The target was a recombinase, with the sequence: MNKAEKEHMRRVAELGCIICGQPAELHHINNSTMGKRSSNYEVIPLCHIHHRNGGFGIAIHAGLRTWQENHGYEKDLLEEVKKRLELL

The starting binder was a nanobody, numbered sequentially along its chain: QVQLQESGGGLVQAGGSLRLSCAASERISSFNSVGWYRQAPGKEREFVATIVSEGPTLYADSVKGRFTISRDNAKNTVYLQMNSLKPEDTAVYYCAAYRRRGFLGYMYWGQGTQVTVSS

Predicted starting complex, target first:
Amino acid sequence: MNKAEKEHMRRVAELGCIICGQPAELHHINNSTMGKRSSNYEVIPLCHIHHRNGGFGIAIHAGLRTWQENHGYEKDLLEEVKKRLELL
Amino acid sequence: QVQLQESGGGLVQAGGSLRLSCAASERISSFNSVGWYRQAPGKEREFVATIVSEGPTLYADSVKGRFTISRDNAKNTVYLQMNSLKPEDTAVYYCAAYRRRGFLGYMYWGQGTQVTVSS
């Protein structure tokens, strides 16, 4: 992971969880483009509860479709994260 | 404009207890989370505890079992009960509330209340 990617990920994590504002982990969005893993620029910040450890409808890993219906689509959230960082 | 006012800080001996209050200018249920952070001299602000509107109440490992966060919706107030206080708990304690508008949100901060734990 290069210096620019590390700085980007640091800035995203500093935003805090999109859902609740608590200290965040980084979630690589589910990107279907050519079967490639999402880049280190395609991350959104979620706390451990909303990332992995909450139940269905709370954690994105427990049910992506329901999570997106409740909170917004990953690609839309990613664009808003990028916009927020540009304004900072 | 969202306003948060902390109270209840002070000087206490180690092993003692304090109860902090955070009075909000709006209903607690209007926020996605309301909770507490703290900052000791020369250190970065750190998470303490929060009530999340959807999910479990969260605590930092350093305070689990000693601190309890609660709320009184009728008073628009969140409380932090701090028991078994240690000198390491000495810090300015800040109330923080998070609210999403659309996709992203903002964290609102109080001015802080000093907690000093003497040995």

All structures and outcomes described here were predicted by a model, and none was measured in the laboratory.

The first round changed binder Tyr98 to Phe in CDR3, which was predicted to impair binding. Both rings lay against the target loop from Ile18 to Gly21, but only tyrosine could hydrogen-bond to the backbone of target Cys17 and Ile18. Its hydroxyl probably helped anchor the binder in this arrangement.

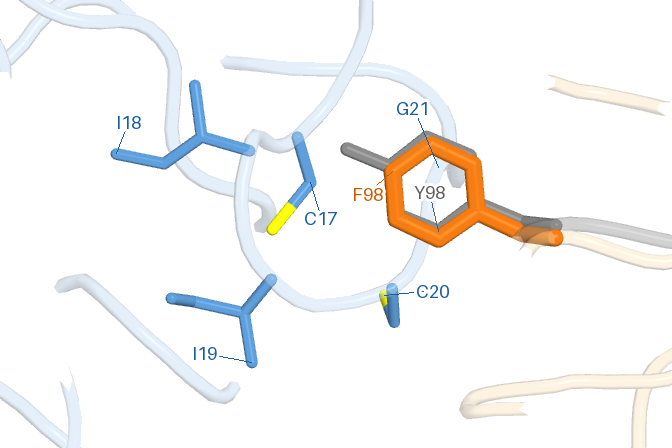
Binder Tyr98 to Phe beside target Cys17 to Gly21, with the old side chain in gray, the new one in orange and target residues in blue. Each close-up shows one of several predicted models, with close polar atoms joined by dashes; the text goes by what most predictions agree on, which may be fewer bonds.

Changing Gly55 to Ala and Leu58 to His, both in CDR2, left predicted binding about the same. Ala55 made fuller contact with target Ile58, while His58 kept leucine's contact with target Ile49 but lost Gln22. Hydrogen bonds from binder Ser33 and Glu54 also disappeared. Gains and losses may have cancelled, and the starting design remained the parent sequence.

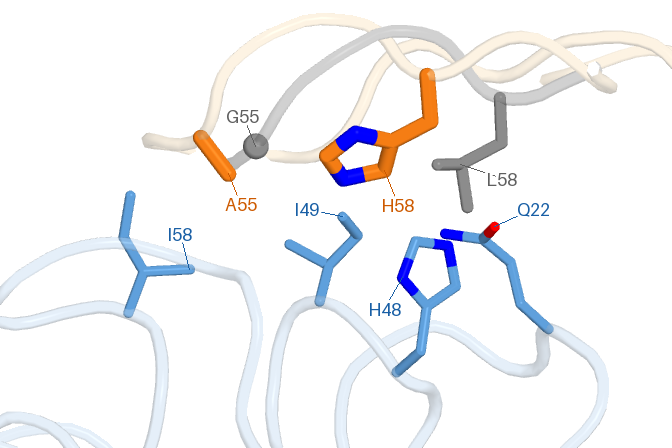
Binder Gly55 to Ala and Leu58 to His, with target Gln22, His48, Ile49 and Ile58.

With Tyr98 changed to Trp, the binder underperformed badly in silico. The model could not place it reliably, so its new contacts were unknown. The larger ring may not have fitted where tyrosine had met the target loop.

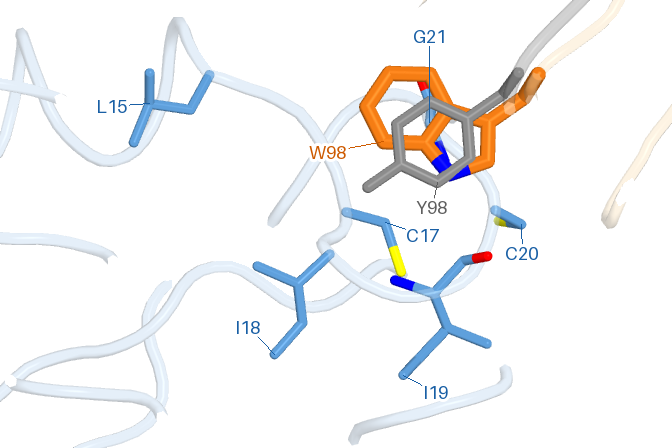
Binder Tyr98 to Trp, with target Leu15 and Cys17 to Gly21.

The CDR3 pair Tyr98 to Ile and Tyr106 to Gln made the nanobody far less likely to bind, by the model. No dependable complex emerged. Tyr106 had only grazed target Arg84, so losing the ring and hydroxyl of Tyr98 was the more plausible cause, although the changes were not separated.

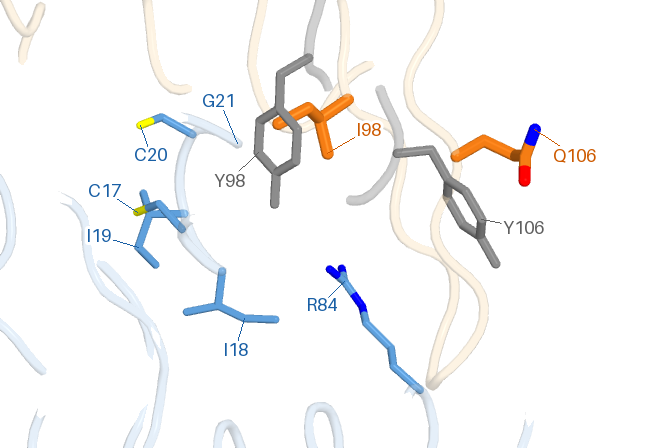
Binder Tyr98 to Ile and Tyr106 to Gln, with target Cys17 to Gly21 and Arg84.

Changing Gly102 to Arg in CDR3 was predicted to improve binding, and this variant became the parent sequence. Neither residue made a consistent contact with the target. Nearby, binder Arg100 gained packing against target His71 and lost its contacts with Ile18. Replacing a flexible glycine may have altered the loop's shape, but the contacts did not clearly explain the gain.

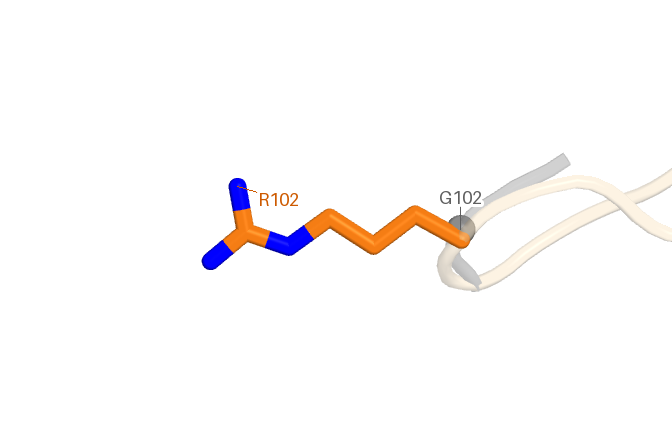
Binder Gly102 to Arg, with no target residue near enough to be drawn.

On this new parent sequence, Tyr98 to Phe underperformed in silico. Packing along target Ile18 to Gly21 survived, and binder Leu58 gained a contact with target His48. However, tyrosine's hydrogen bond to the target Ile18 backbone was lost, which again suggested a useful role for the hydroxyl.

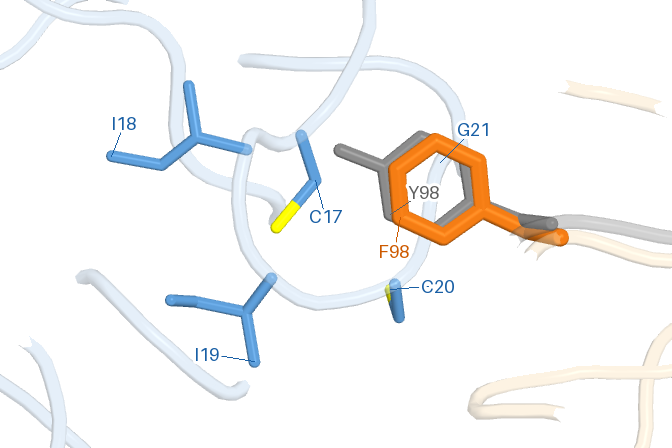
Binder Tyr98 to Phe in the Arg102 background, with target Cys17 to Gly21.

Combining Tyr98 to Phe with Met107 to Arg was predicted to impair binding severely. The binder found no well-defined position on the target. Because Phe98 alone had cost less, the further damage pointed to Arg107. This CDR3 methionine had rested on target Gly21, a contact that may have been ill suited to a charged group.

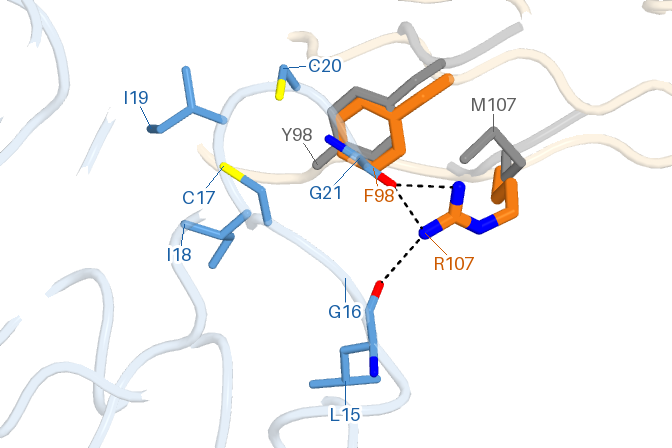
Binder Tyr98 to Phe and Met107 to Arg, with target Leu15 to Gly21.

In CDR1, Asn32 to Ile greatly underperformed the parent sequence in silico. Isoleucine packed against target Ile19 and Cys20, which asparagine had only brushed. Yet binder Ser33 and Val52 both lost their packing on Cys20, and binder Glu54 traded a backbone hydrogen bond to target His50 for packing. The branched side chain may have made its own contact at the expense of its neighbours.

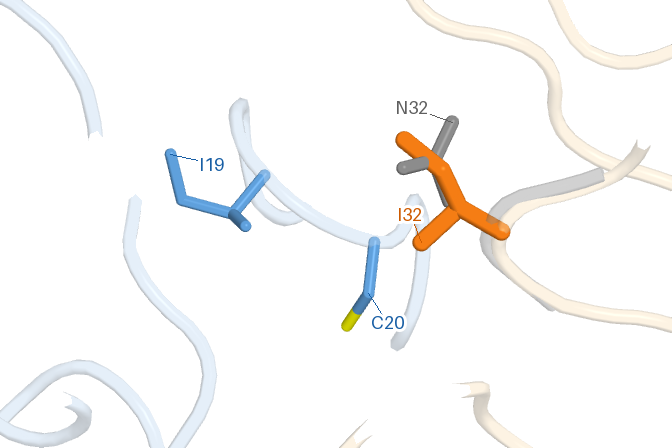
Binder Asn32 to Ile, with target Ile19 and Cys20.

The variant carrying Gly105 to Ala in CDR3 was less likely to bind, by the model. Glycine's backbone had hydrogen-bonded to target Arg84, whereas alanine hardly reached it. The binder shifted, gaining contacts through Pro56 and Arg100, while its Phe47, Thr50 and Val52 came away from target Pro23, Gln22 and Cys20, respectively. Even an added methyl group appeared to disturb the fit.

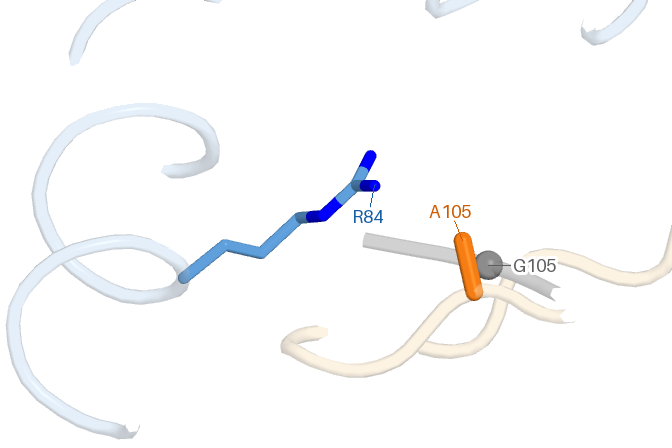
Binder Gly105 to Ala beside target Arg84, with the old binder laid onto the new pose.

At the same position, Gly105 to Lys was predicted to impair binding sharply. The model gave no trustworthy arrangement of the complex. A long, positive side chain beside target Arg84 could have caused both crowding and repulsion.

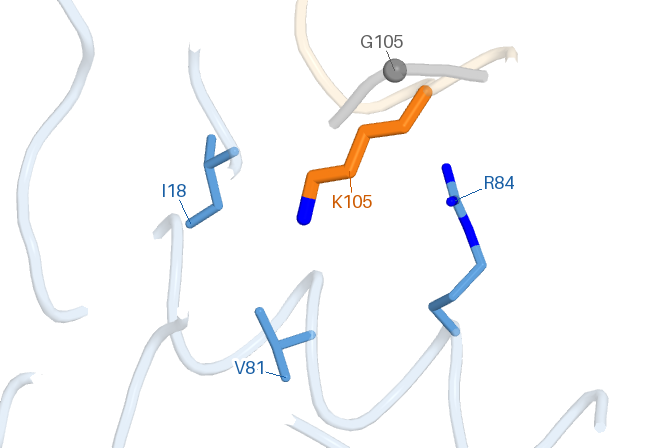
Binder Gly105 to Lys laid onto the earlier design's pose, with target Ile18, Val81 and Arg84.

Leu58 to Asp together with Gly105 to Ala outperformed the parent sequence in silico, and both changes were carried forward. Asp58 gave up leucine's contact with target Gln22, stayed against Ile49 and formed a hydrogen bond to His48, a natural partner for a carboxylate. Binder Val52 gained packing on target Ile49 and His50, and binder Glu54 now bonded to His50 through its side chain instead of its backbone. Ala105 again lacked the bond to target Arg84, and binder Tyr98 lost its hold on target Ile18. Since Ala105 alone had been unfavorable, the gain was attributable to Asp58, at least in this pairing.

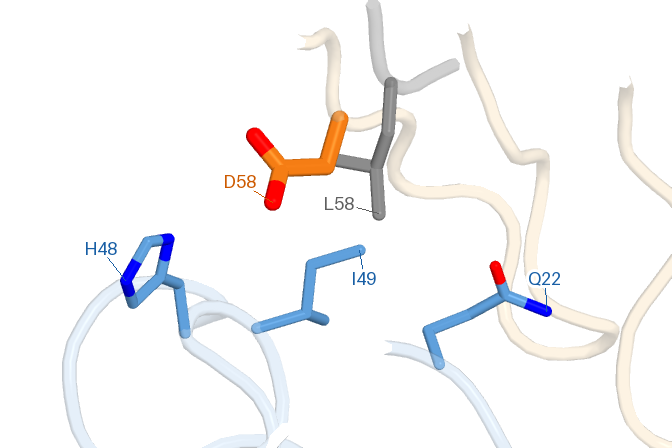
Binder Leu58 to Asp, with target Gln22, His48 and Ile49.

The next round combined Asp58 to Leu with Tyr98 to Phe and was predicted to impair binding. Leucine touched target Ile49 and Ile58 but could not hydrogen-bond to His48, and binder Val52 lost its contacts with target Ile49 and His50. Phe98 kept the packing on target Ile19 to Gly21 but lacked a bond that tyrosine had by then formed with target Arg84. This round alone could not apportion the loss.

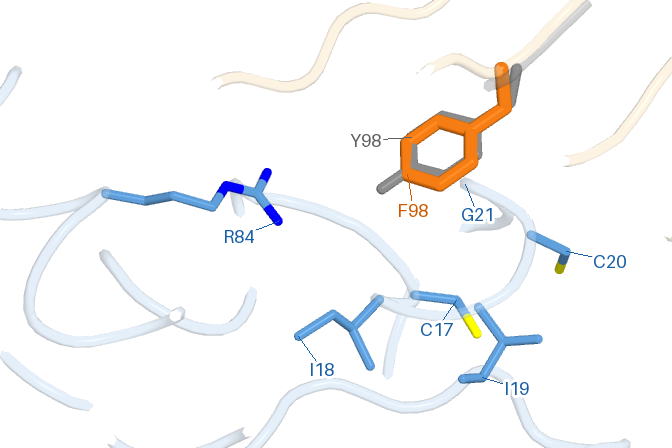
Binder Tyr98 to Phe in the variant also carrying Asp58 to Leu, with target Cys17 to Gly21 and Arg84.

Made alone, with Asp58 retained, Tyr98 to Phe left the nanobody more likely to bind, by the model, and entered the parent sequence. The ring still lay on target Ile19, Cys20 and Gly21, without the bond to Arg84. In the earlier backgrounds the hydroxyl had bonded to the target loop's backbone, and it may have become dispensable once that role was gone. The contacts did not show why removing it helped. This result also traced the preceding round's loss to Asp58 to Leu.

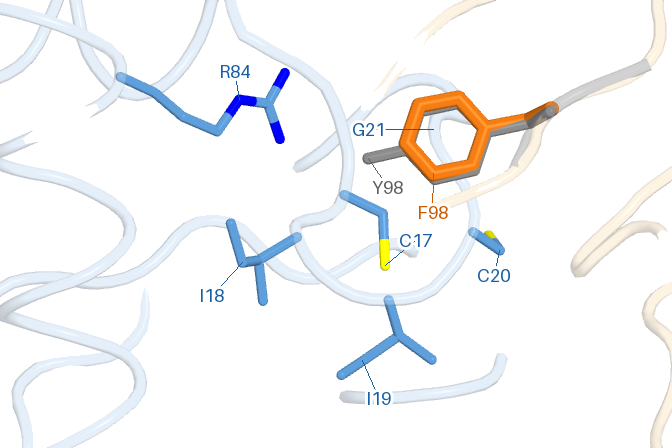
Binder Tyr98 to Phe in the Asp58 background, with target Cys17 to Gly21 and Arg84.

Ala105 to Glu underperformed in silico. Glutamate packed against target Arg84 and formed a salt bridge with it, but binder Arg100 now also lay close to that arginine. Repulsion between the positive charges, or the added bulk at position 105, may have outweighed the new attraction.

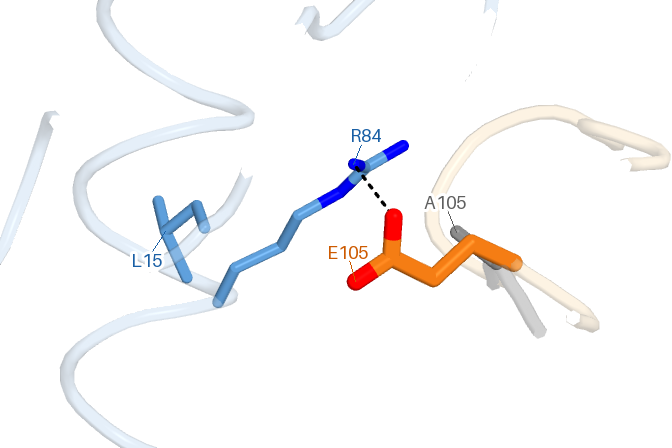
Binder Ala105 to Glu, with target Leu15 and Arg84.

Changing Asp58 to Tyr and Phe103 to Leu was predicted to impair binding. Tyr58 lay against target His48 and Ile49 without aspartate's hydrogen bond. In CDR3, Leu103 kept phenylalanine's contacts with target Glu80 and Lys83, while binder Arg100 lost its packing on target Ile19. The missing His48 bond was a plausible cause, but the smaller side chain at 103 could also have contributed.

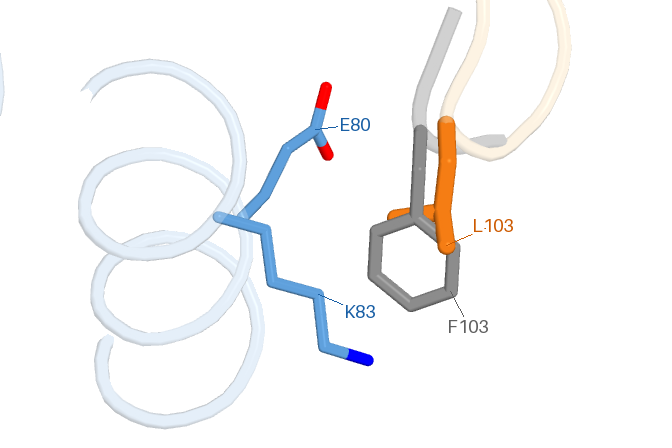
Binder Phe103 to Leu, with target Glu80 and Lys83.

With Thr57 changed to Phe in CDR2 and Arg102 to Tyr in CDR3, the design was less likely to bind, by the model. Like the residues they replaced, the new rings only skimmed target Ile49 and Glu80, respectively. The harm seemed indirect, as binder Ser33 and Tyr37 lost hydrogen bonds to target Gln22 and binder Val52 left target Ile49. Neither change was tried alone.

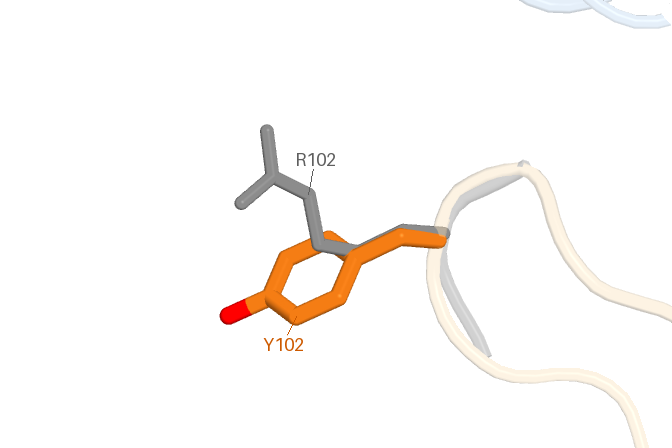
Binder Arg102 to Tyr, with no target residue within drawing distance.

Pro56 to Leu in CDR2 underperformed the parent sequence in silico. Leucine kept proline's contacts with target Ile49 and Ile58 and added Gly54, so the contacts did not account for the decline. Proline's rigidity may have helped shape the binder loop.

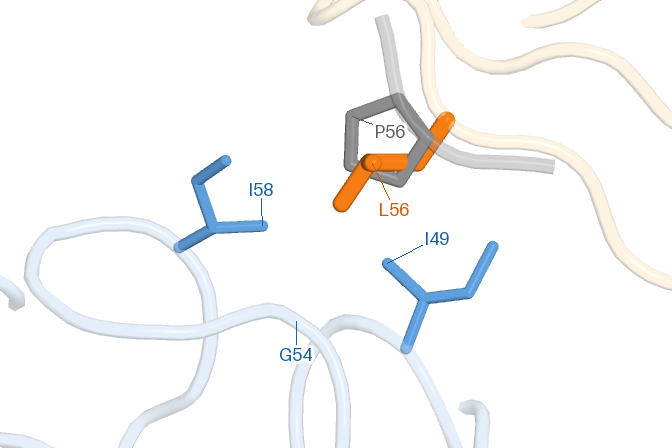
Binder Pro56 to Leu, with target Ile49, Gly54 and Ile58.

The best design carried Leu58 to Asp, Tyr98 to Phe, Gly102 to Arg and Gly105 to Ala. It far outperformed the starting nanobody in silico, and its interface was predicted with confidence.

Its sequence was: QVQLQESGGGLVQAGGSLRLSCAASERISSFNSVGWYRQAPGKEREFVATIVSEGPTDYADSVKGRFTISRDNAKNTVYLQMNSLKPEDTAVYYCAAFRRRRFLAYMYWGQGTQVTVSS

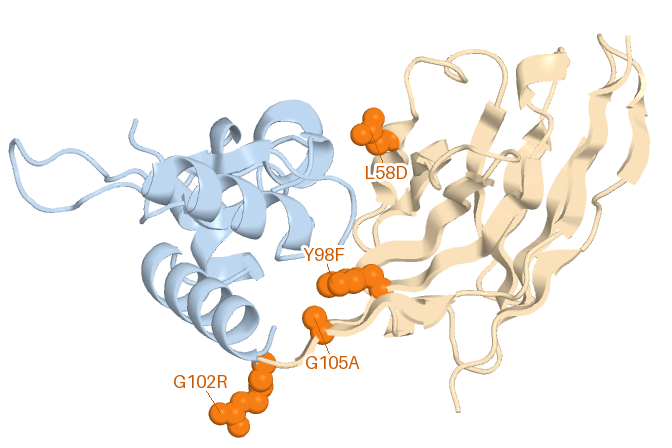
The whole final complex, with the target in pale blue, the binder in pale orange and side chains that differ from the start as orange spheres.

Overall, the predictions favored a binder that covered the target loop from Ile18 to Pro23 and engaged the helical patches around His48 and Glu80. On that loop, binder position 98 was best served by a single aromatic ring, with tyrosine preferred while its hydroxyl reached the target backbone and phenylalanine once Asp58 and Ala105 were present. Binder Ser33 and Tyr37 supplied hydrogen bonds to target Gln22, and binder Phe47, Thr50 and Met107 added packing along the loop. Around target His48, Ile49 and His50, the model favored a short hydrogen-bond acceptor, aspartate, at binder position 58 and proline at 56, accompanied by nonpolar Val52 and hydrogen-bonding Glu54. At target Glu80, binder Arg100 provided a salt bridge and Phe103 a nonpolar surface, while Arg102 helped with little direct contact.

The predictions argued against tryptophan at binder position 98, isoleucine at 32, long charged side chains at 105 and probably arginine at 107. Position 105 was best kept small, and alanine there was carried forward only alongside Asp58. Larger side chains that added local contacts were repeatedly less favored than those that preserved the existing fit.